# Design review of a minibinder against a Shewanella GNAT acetyltransferase

The starting design was a 67-residue minibinder that laid its first helix across a largely helical face of a GNAT family N-acetyltransferase from Shewanella. All structures and binding outcomes here were computed predictions, not experimental measurements.

Target sequence: MLFTIRKGVLTDAAAIVQLEREHINDELIRPVAALHAHSFTLNEVKTLINHHWLVVAEVQGKIIAYVVAAKWAFFSSQPLYRYIIQRIKFADVDGCALSTTNTCQYGPVWIDPSYRGQGIFEALANELKHQVKATYPFMVTFISGDNKRSLAAHKNKAAMHVLEYFTFEQRDYQLLATDNHQSTEAN

Starting binder: METREAFVDPDATEEDILEAILMAFLKDPDVREENDYELVAYEVERYRDENGNDWLRATGWFRPKEQ

Predicted complex (target, then binder):
């Protein structure tokens, strides 16, 4: 099946909000399933489109997948993200110390279950890296340790590497990073 | 008038501070596009959280724009 990867535009925002609400607990895709029920508002999606990064996959005019990246300030009103911001300062990728000035947040990602296993995850990640790398050399995400499918997808299909394991509010997470100057190939 | 609170890294730029305040407001699903709000004022102070980490704590005041 042929799909098209493109930047999200403002006319996509309502559809993305609907997809967020319908799939908020999809454990394969959402890295923070444990935080109950926060989905992006319409204003948040518009801000992601206009001031951050939002990439969609489309089949016959229908959005069937998306991924976001955003500066840490977009998320720092939430305690878990504030915790992550402090942990990044102790990490490095290949000897390059990480900080909020050389990283941004990757995720969430969502792929329609009917379209999984077709290289869309990799294609979204590669396009996102291409758009972000001019601003940030690295992206960081975190995934609940219980979310085995999402962990495998991020490690195997987005070239993400574990920085550390941490516990927040009685839940275990893996902190992951990827180098935006290294592509992942669809297999 | 409504207030929102945001936390950013102590090395954050003013642009990042304003972004964090705005996002603390816009994540509220009751804030609708047709009811645009404006930031009237903001204040920033140093804040140490319960784990000993330093932050800038920003408070923003919002009101609806006149129609």
């Amino acid at each position: 099946m042929l799909f098209t990867i493109r930047k999200g535009v403002l006319t996509d925002a309502a559809a993305i909000v609907q997809l967020e609400r319908e799939h908020i607990n999809d454990e394969l895709i959402r890295p923070v399933a444990a935080l109950h029920a926060h989905s992006f508002t319409l204003n948040e999606v518009k801000t992601l489109i206009n001031h951050h990064w939002l990439v969609v996959a489309e089949v016959q005019g229908k959005i069937i997948a998306y991924v976001v990246a955003a500066k840490w300030a977009f998320f720092s009103s939430q305690p878990l993200y504030r915790y992550i911001i402090q942990r990044i300062k102790f990490a490095d990728v290949d000897g390059c110390a990480l900080s909020t000035t050389n990283t941004c947040q990757y995720g969430p990602v969502w792929i329609d279950p009917s379209y999984r296993g077709q290289g869309i995850f990799e294609a979204l990640a590669n396009e996102l890296k291409h758009q972000v790398k001019a601003t940030y050399p690295f992206m960081v995400t975190f995934i609940s340790g219980d979310n085995k499918r999402s962990l495998a997808a991020h490690k195997n299909k987005a070239a993400m590497h574990v920085l550390e394991y941490f516990t927040f509010e009685q839940r275990d997470y893996q902190l992951l990073a990827t180098d935006n100057h290294q592509s992942t190939e669809a297999n | 008038m409504e207030t929102r609170e945001a936390f950013v890294d102590p090395d954050a730029t003013e642009e990042d501070i304003l972004e964090a305040i705005l996002m603390a407001f816009l994540k509220d699903p009751d804030v609708r596009e047709e009811n645009d709000y404006e930031l009237v004022a903001y204040e920033v102070e140093r804040y140490r959280d319960e784990n000993g980490n330093d932050w800038l704590r920003a408070t923003g005041w919002f009101r609806p724009k006149e129609q």

Along the binder's helix, Asp16 paired with target Lys71, Glu19 and Ala20 met target Ala73, Met23 lay against target Thr47 and Phe74, and Leu26 rested on target Asn43. The following loop reached target Asn43 and Lys46. Elsewhere, binder Phe7, Asp9, Asn53 and Trp55 covered the target's helical stretch from Arg82 to Lys89. Each variant was made from the best design so far, called the baseline, and compared with it.

## Histidine in place of Ala24 and Leu26

The double histidine edit weakened predicted affinity. Binder His24 gained a hydrogen bond to the backbone of target Ala73, but His26 lost the backbone hydrogen bond to target Thr41 and only grazed target Asn43. The binder also shifted, and the effects of the two edits could not be separated.

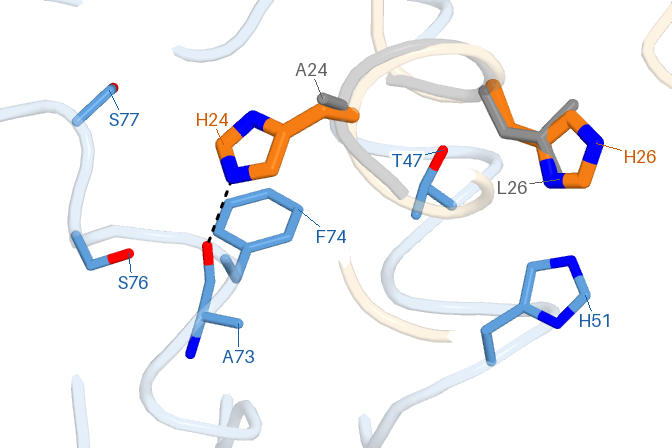
Histidine in place of Ala24 and Leu26 near target Thr47, His51 and Ala73, with the old binder overlaid on the new pose, old side chains gray, new ones orange and target residues blue. In every panel, a dashed line is a polar contact in that particular model; the text follows the consensus of the predictions, so the two can differ.

## Isoleucine in place of Ala20

The Ile20 variant was classed as affinity-reducing in the prediction. Alanine had sat against target Ala73, and with isoleucine the binder could not be placed reliably, suggesting too little room for a branched side chain.

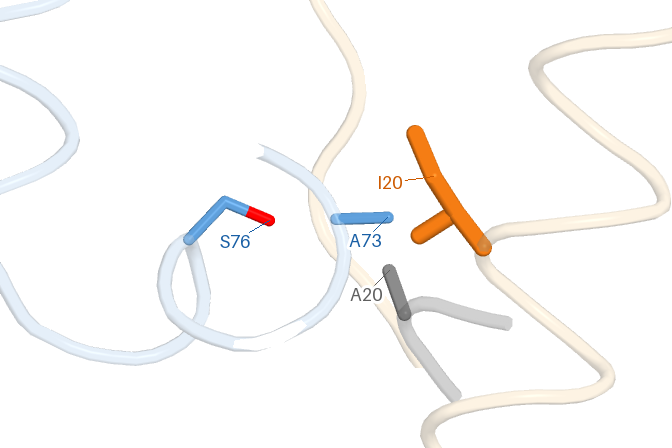
Isoleucine in place of Ala20, beside target Ala73 and Ser76.

## Leucine in place of Phe7, methionine in place of Glu19

The Leu7/Met19 variant showed essentially unchanged predicted binding. Leu7 preserved the contacts with target Ser76 and Arg82, while Met19 exchanged target His52 for Thr47 and His51. Backbone hydrogen bonds to target Thr41 and Asn43 disappeared, so gains and losses may have cancelled. Neither edit was kept.

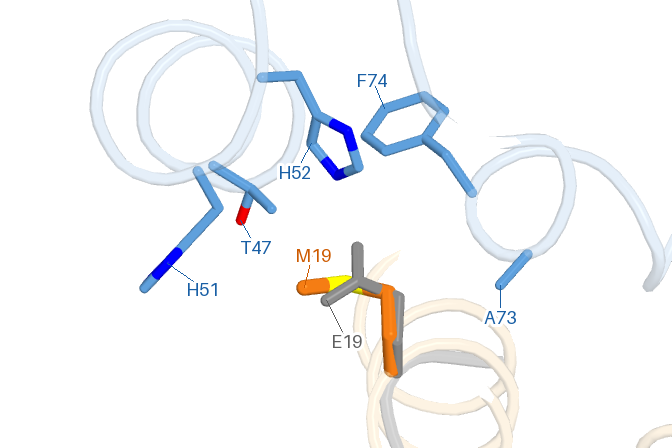
Methionine in place of Glu19, among target Thr47, His51, His52 and Ala73.

## Leucine in place of Val8, serine in place of Ala20

Leu8 and Ser20 together lowered computed affinity. Position 8 lost a faint contact with target Ser76, serine only brushed target Ala73, and binder Leu26 lost its bond to target Thr41. As with isoleucine, the result was consistent with position 20 preferring a small nonpolar residue, although serine was not tested alone.

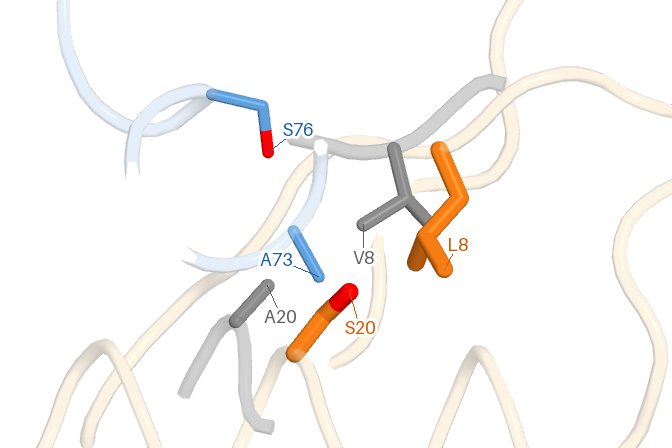
Leucine in place of Val8 and serine in place of Ala20, near target Ala73 and Ser76.

## Phenylalanine in place of Leu26

The prediction classed Phe26 as strongly affinity-enhancing, and this variant became the baseline. Like leucine, phenylalanine lay against target Asn43 and hydrogen-bonded through its backbone to target Thr41. The unchanged contacts did not explain the gain, though a broad, flat ring may have covered that surface better.

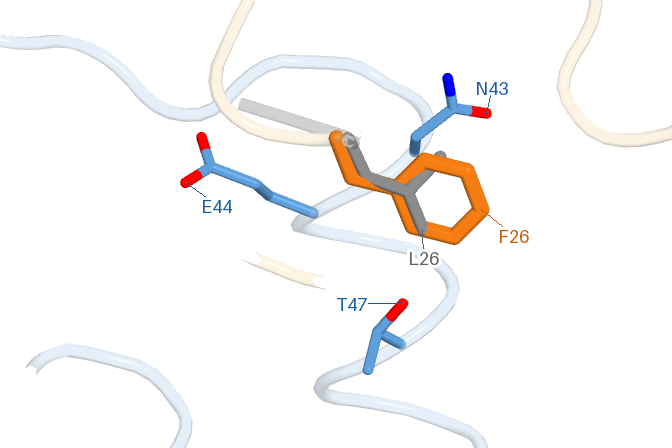
Phenylalanine in place of Leu26, beside target Asn43, Glu44 and Thr47.

## Isoleucine in place of Met23

The Ile23 variant showed greatly reduced predicted binding. Methionine had spanned target Thr47 and Phe74, whereas isoleucine met target His52, Ala73 and Phe74. The binder shifted, losing hydrogen bonds to target His52 and Thr41. A side chain branched close to the backbone apparently could not reproduce methionine's long, flexible fit.

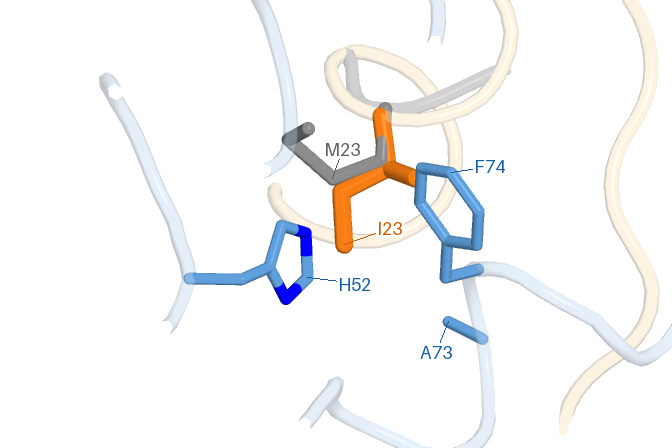
Isoleucine in place of Met23 near target His52, Ala73 and Phe74, with the old binder overlaid on the new pose.

## Aspartate in place of Met23, leucine in place of Pro29

Asp23 with Leu29 sharply weakened predicted affinity. Met23 had contacted target Thr47 and Phe74, and Pro29 target Thr41, but the variant had no dependable placement. Burying a charge beside an aromatic ring was a plausible cost, though removing proline may also have loosened the loop.

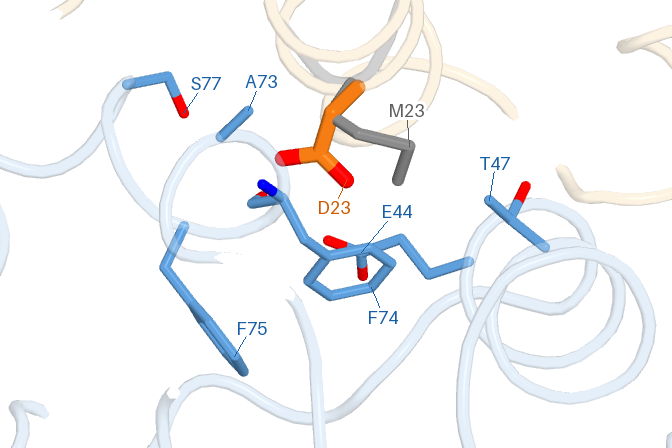
Aspartate in place of Met23, overlaid on the earlier pose near target Glu44, Thr47 and Phe74.

## Glutamate in place of Phe7, serine in place of Asp28

The Glu7/Ser28 variant was computed to be strongly affinity-reducing. Glu7 kept the contacts of phenylalanine and added a salt bridge to target Arg82, while Ser28 gave up a marginal contact with target Thr41. Target Ile85 now met binder Asp9 instead of Trp55. These small changes did not readily explain the loss, but an exposed salt bridge is often a poor substitute for aromatic packing.

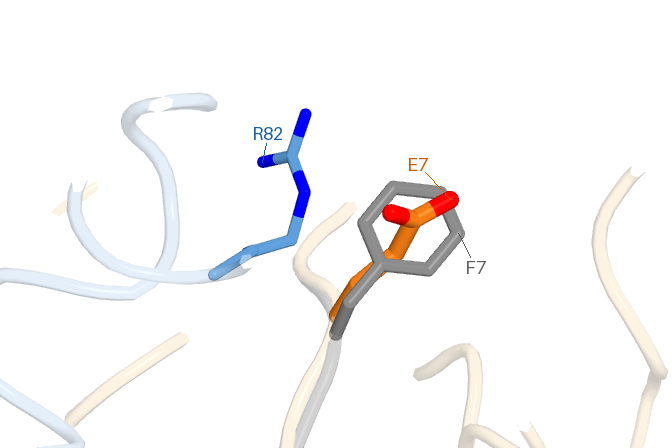
Glutamate in place of Phe7, beside target Arg82.

## Tryptophan in place of Glu19, arginine in place of Phe26

The Trp19/Arg26 variant showed far weaker modelled binding. Glu19 had hydrogen-bonded to target His52 and Phe26 had covered target Asn43, but no reliable pose emerged for their replacements. Crowding at position 19, loss of the ring at position 26, or both could have been responsible.

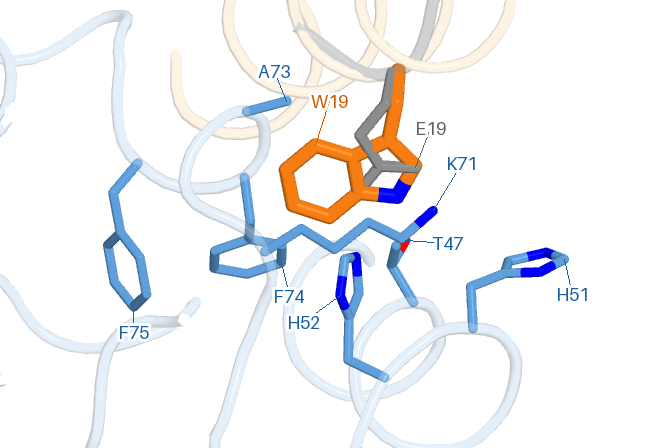
Tryptophan in place of Glu19, overlaid on the earlier pose near target His52, Lys71 and Phe74.

## Tyrosine in place of Phe7, aspartate in place of Trp55

Tyr7 with Asp55 weakened predicted affinity. Tyrosine retained the contacts with target Ser76 and Arg82. Tryptophan had stretched across target Arg82, Ile85 and Gln86, whereas the short aspartate lost Ile85 and scarcely reached the others. That lost coverage was the likelier cause, although neither edit was isolated.

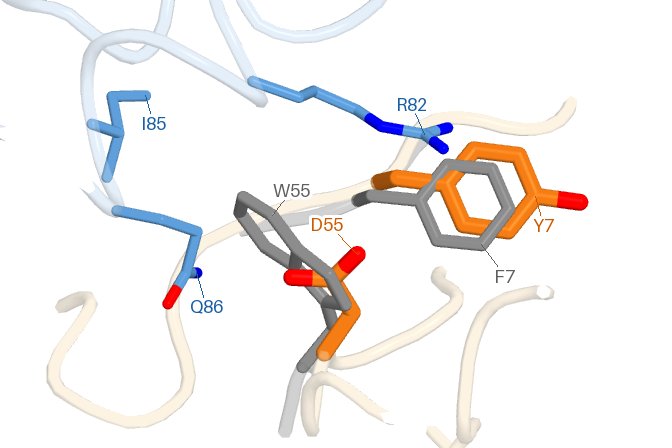
Tyrosine in place of Phe7 and aspartate in place of Trp55, near target Arg82, Ile85 and Gln86.

## Isoleucine in place of Met23, leucine in place of Arg32

The prediction classed the Ile23/Leu32 variant as strongly affinity-reducing. Isoleucine again left target Thr47 for His52 and Ala73, and binder Lys27 lost its hydrogen bond to target Ser77. Position 32 lost only a glancing contact with target Asn43. Ile23 had done comparable harm alone, so little could be inferred about Leu32.

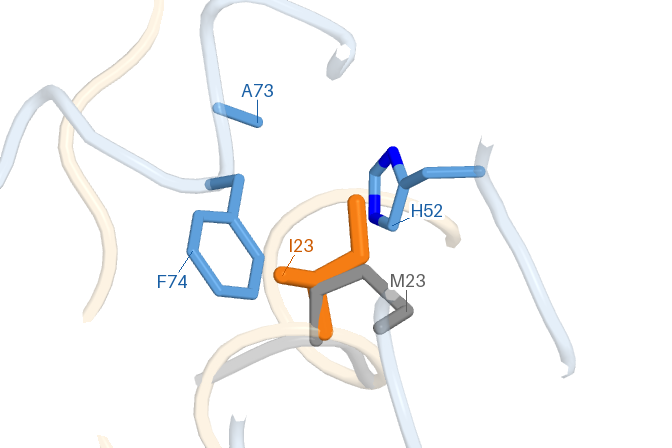
Isoleucine in place of Met23 beside target His52, Ala73 and Phe74, with the old binder superimposed on the new pose.

## Leucine in place of Glu19, aspartate in place of Asn35

The Leu19/Asp35 variant showed improved predicted binding, and both edits entered the baseline. Leucine gave up glutamate's hydrogen bond to target His52 but nestled among target His52, Lys71, Ala73 and Phe74. Position 35 made no lasting contact before or after. Better nonpolar filling was a reasonable explanation, though an indirect effect of Asp35 remained possible.

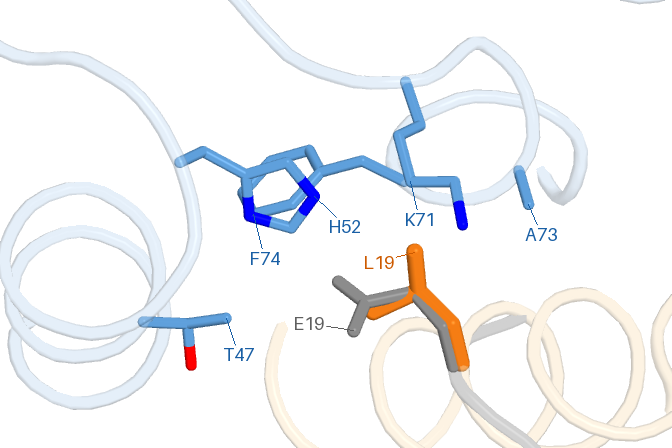
Leucine in place of Glu19, among target His52, Lys71, Ala73 and Phe74.

## Asparagine in place of Asp16, phenylalanine in place of Leu19

Asn16 with Phe19 greatly weakened computed affinity and left the pose uncertain. Asparagine removed the charge that had paired with target Lys71, while phenylalanine brought a rigid ring to the site leucine had filled. Both aromatics tried at position 19 may have been too bulky, but each came with another edit.

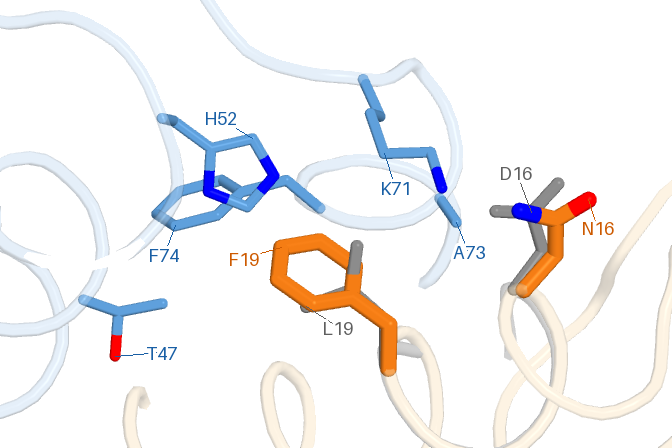
Asparagine in place of Asp16 and phenylalanine in place of Leu19, overlaid on the earlier pose near target His52, Lys71 and Ala73.

## Aspartate in place of Glu33

The Asp33 variant was predicted to be affinity-neutral and was not kept. The shorter side chain lost both packing and a salt bridge with target Lys46 and merely skimmed target Asn43. That charge pair apparently contributed little.

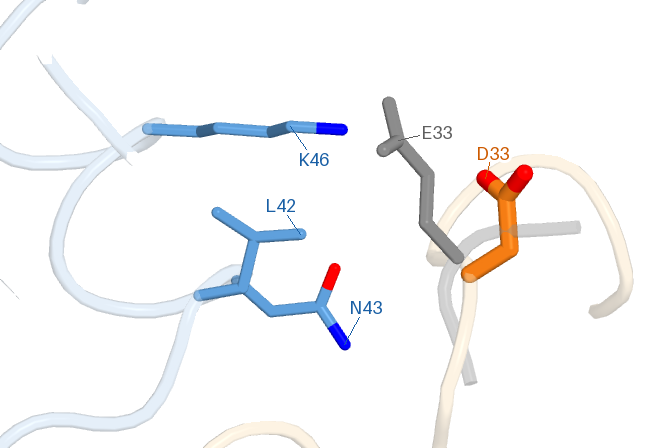
Aspartate in place of Glu33, near target Leu42, Asn43 and Lys46.

## Leucine in place of Arg32, glycine in place of Glu34

The Leu32/Gly34 variant showed improved modelled binding and became the baseline. Leucine, like arginine, only grazed target Asn43. Glu34 had made no steady contact, whereas Gly34 formed a backbone hydrogen bond to that same asparagine. Glycine's flexibility may have let the loop approach, although neither edit was tested alone.

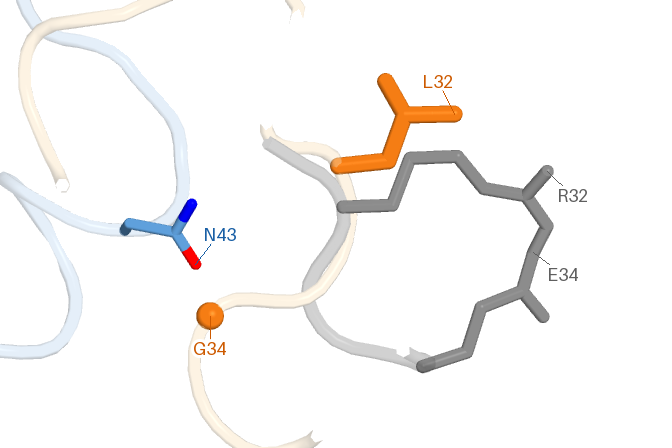
Leucine in place of Arg32 and glycine in place of Glu34 near target Asn43, with the old binder overlaid on the new pose.

## Aspartate in place of Glu33, proline in place of Arg46

Asp33 with Pro46 left predicted affinity about where it was, and the baseline stood. Glu33 by now only brushed target Asn43 and Lys46, so shortening it sacrificed little. Binder position 46 lay in a strand with no steady target contact, and proline carried no evident cost despite its tendency to disrupt strands.

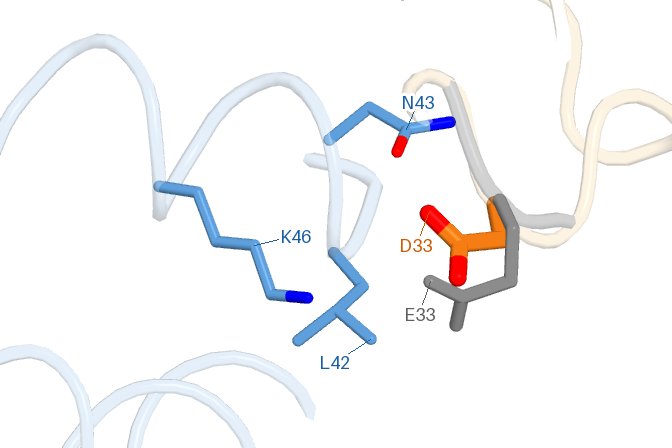
Aspartate in place of Glu33, beside target Leu42, Asn43 and Lys46.

## Isoleucine in place of Met23, alanine in place of Phe26

The Ile23/Ala26 variant was classed as strongly affinity-reducing in the prediction. Isoleucine kept target Thr47 and Phe74 this time but lost target Glu44, and binder Leu19 came away from target Ala73 and Phe74. Alanine retained the bond to target Thr41 and touched target Asn43 and Glu44, with much less surface than a ring. Earlier single edits suggested that both changes contributed.

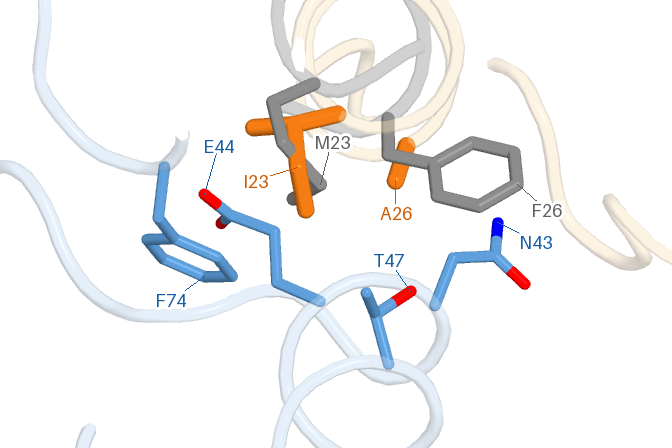
Isoleucine in place of Met23 and alanine in place of Phe26, near target Asn43, Glu44, Thr47 and Phe74.

## The design with Leu19, Phe26, Leu32, Gly34 and Asp35

The best design carried leucine in place of Glu19 and Arg32, phenylalanine in place of Leu26, glycine in place of Glu34 and aspartate in place of Asn35. Its predicted binding was far better than that of the starting design, and its interface was modelled with confidence.

Final binder: METREAFVDPDATEEDILLAILMAFFKDPDVLEGDDYELVAYEVERYRDENGNDWLRATGWFRPKEQ

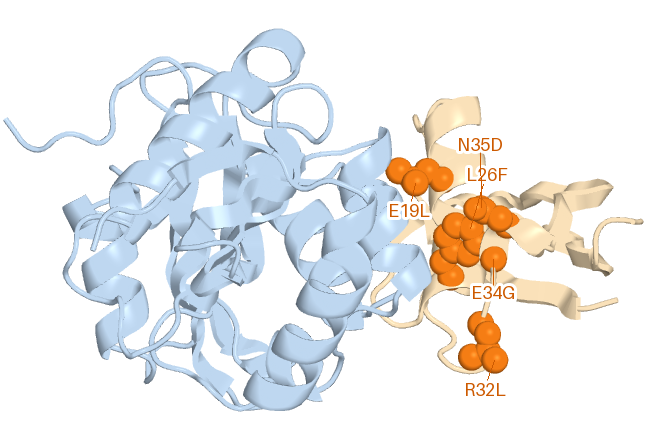
The whole final complex, with the target pale blue, the binder pale orange and the side chains that differ from the start as orange spheres.

The predictions favored a closely fitted nonpolar face on the binder's helix: leucine at 19 among target His52, Lys71, Ala73 and Phe74, alanine at 20 against target Ala73, methionine at 23 across target Glu44, Thr47 and Phe74, and phenylalanine at 26 over target Asn43. Phe26 was the only gain traced to a single edit.

Around that face, the favored design made backbone hydrogen bonds from Phe7 to target Ser76, from Phe26 to target Thr41, and from Val31 and Gly34 to target Asn43. Its broad Trp55 covered target Arg82, Ile85 and Gln86, and position 7 appeared to accept leucine as well as phenylalanine. Acidic Glu15 and Asp16 paired with target Lys71, and Asp9 with target Lys89, though none of these pairs was tested alone. The salt bridge to target Lys46 appeared dispensable.

The predictions argued most directly against isoleucine at binder positions 20 and 23. Paired edits also cautioned, less firmly, against aromatics at 19, serine at 20, charges at 7, 23, 26 or 55, and histidine or alanine at 26. Overall, they favored nonpolar side chains shaped to each site, with the surrounding backbone hydrogen bonds preserved.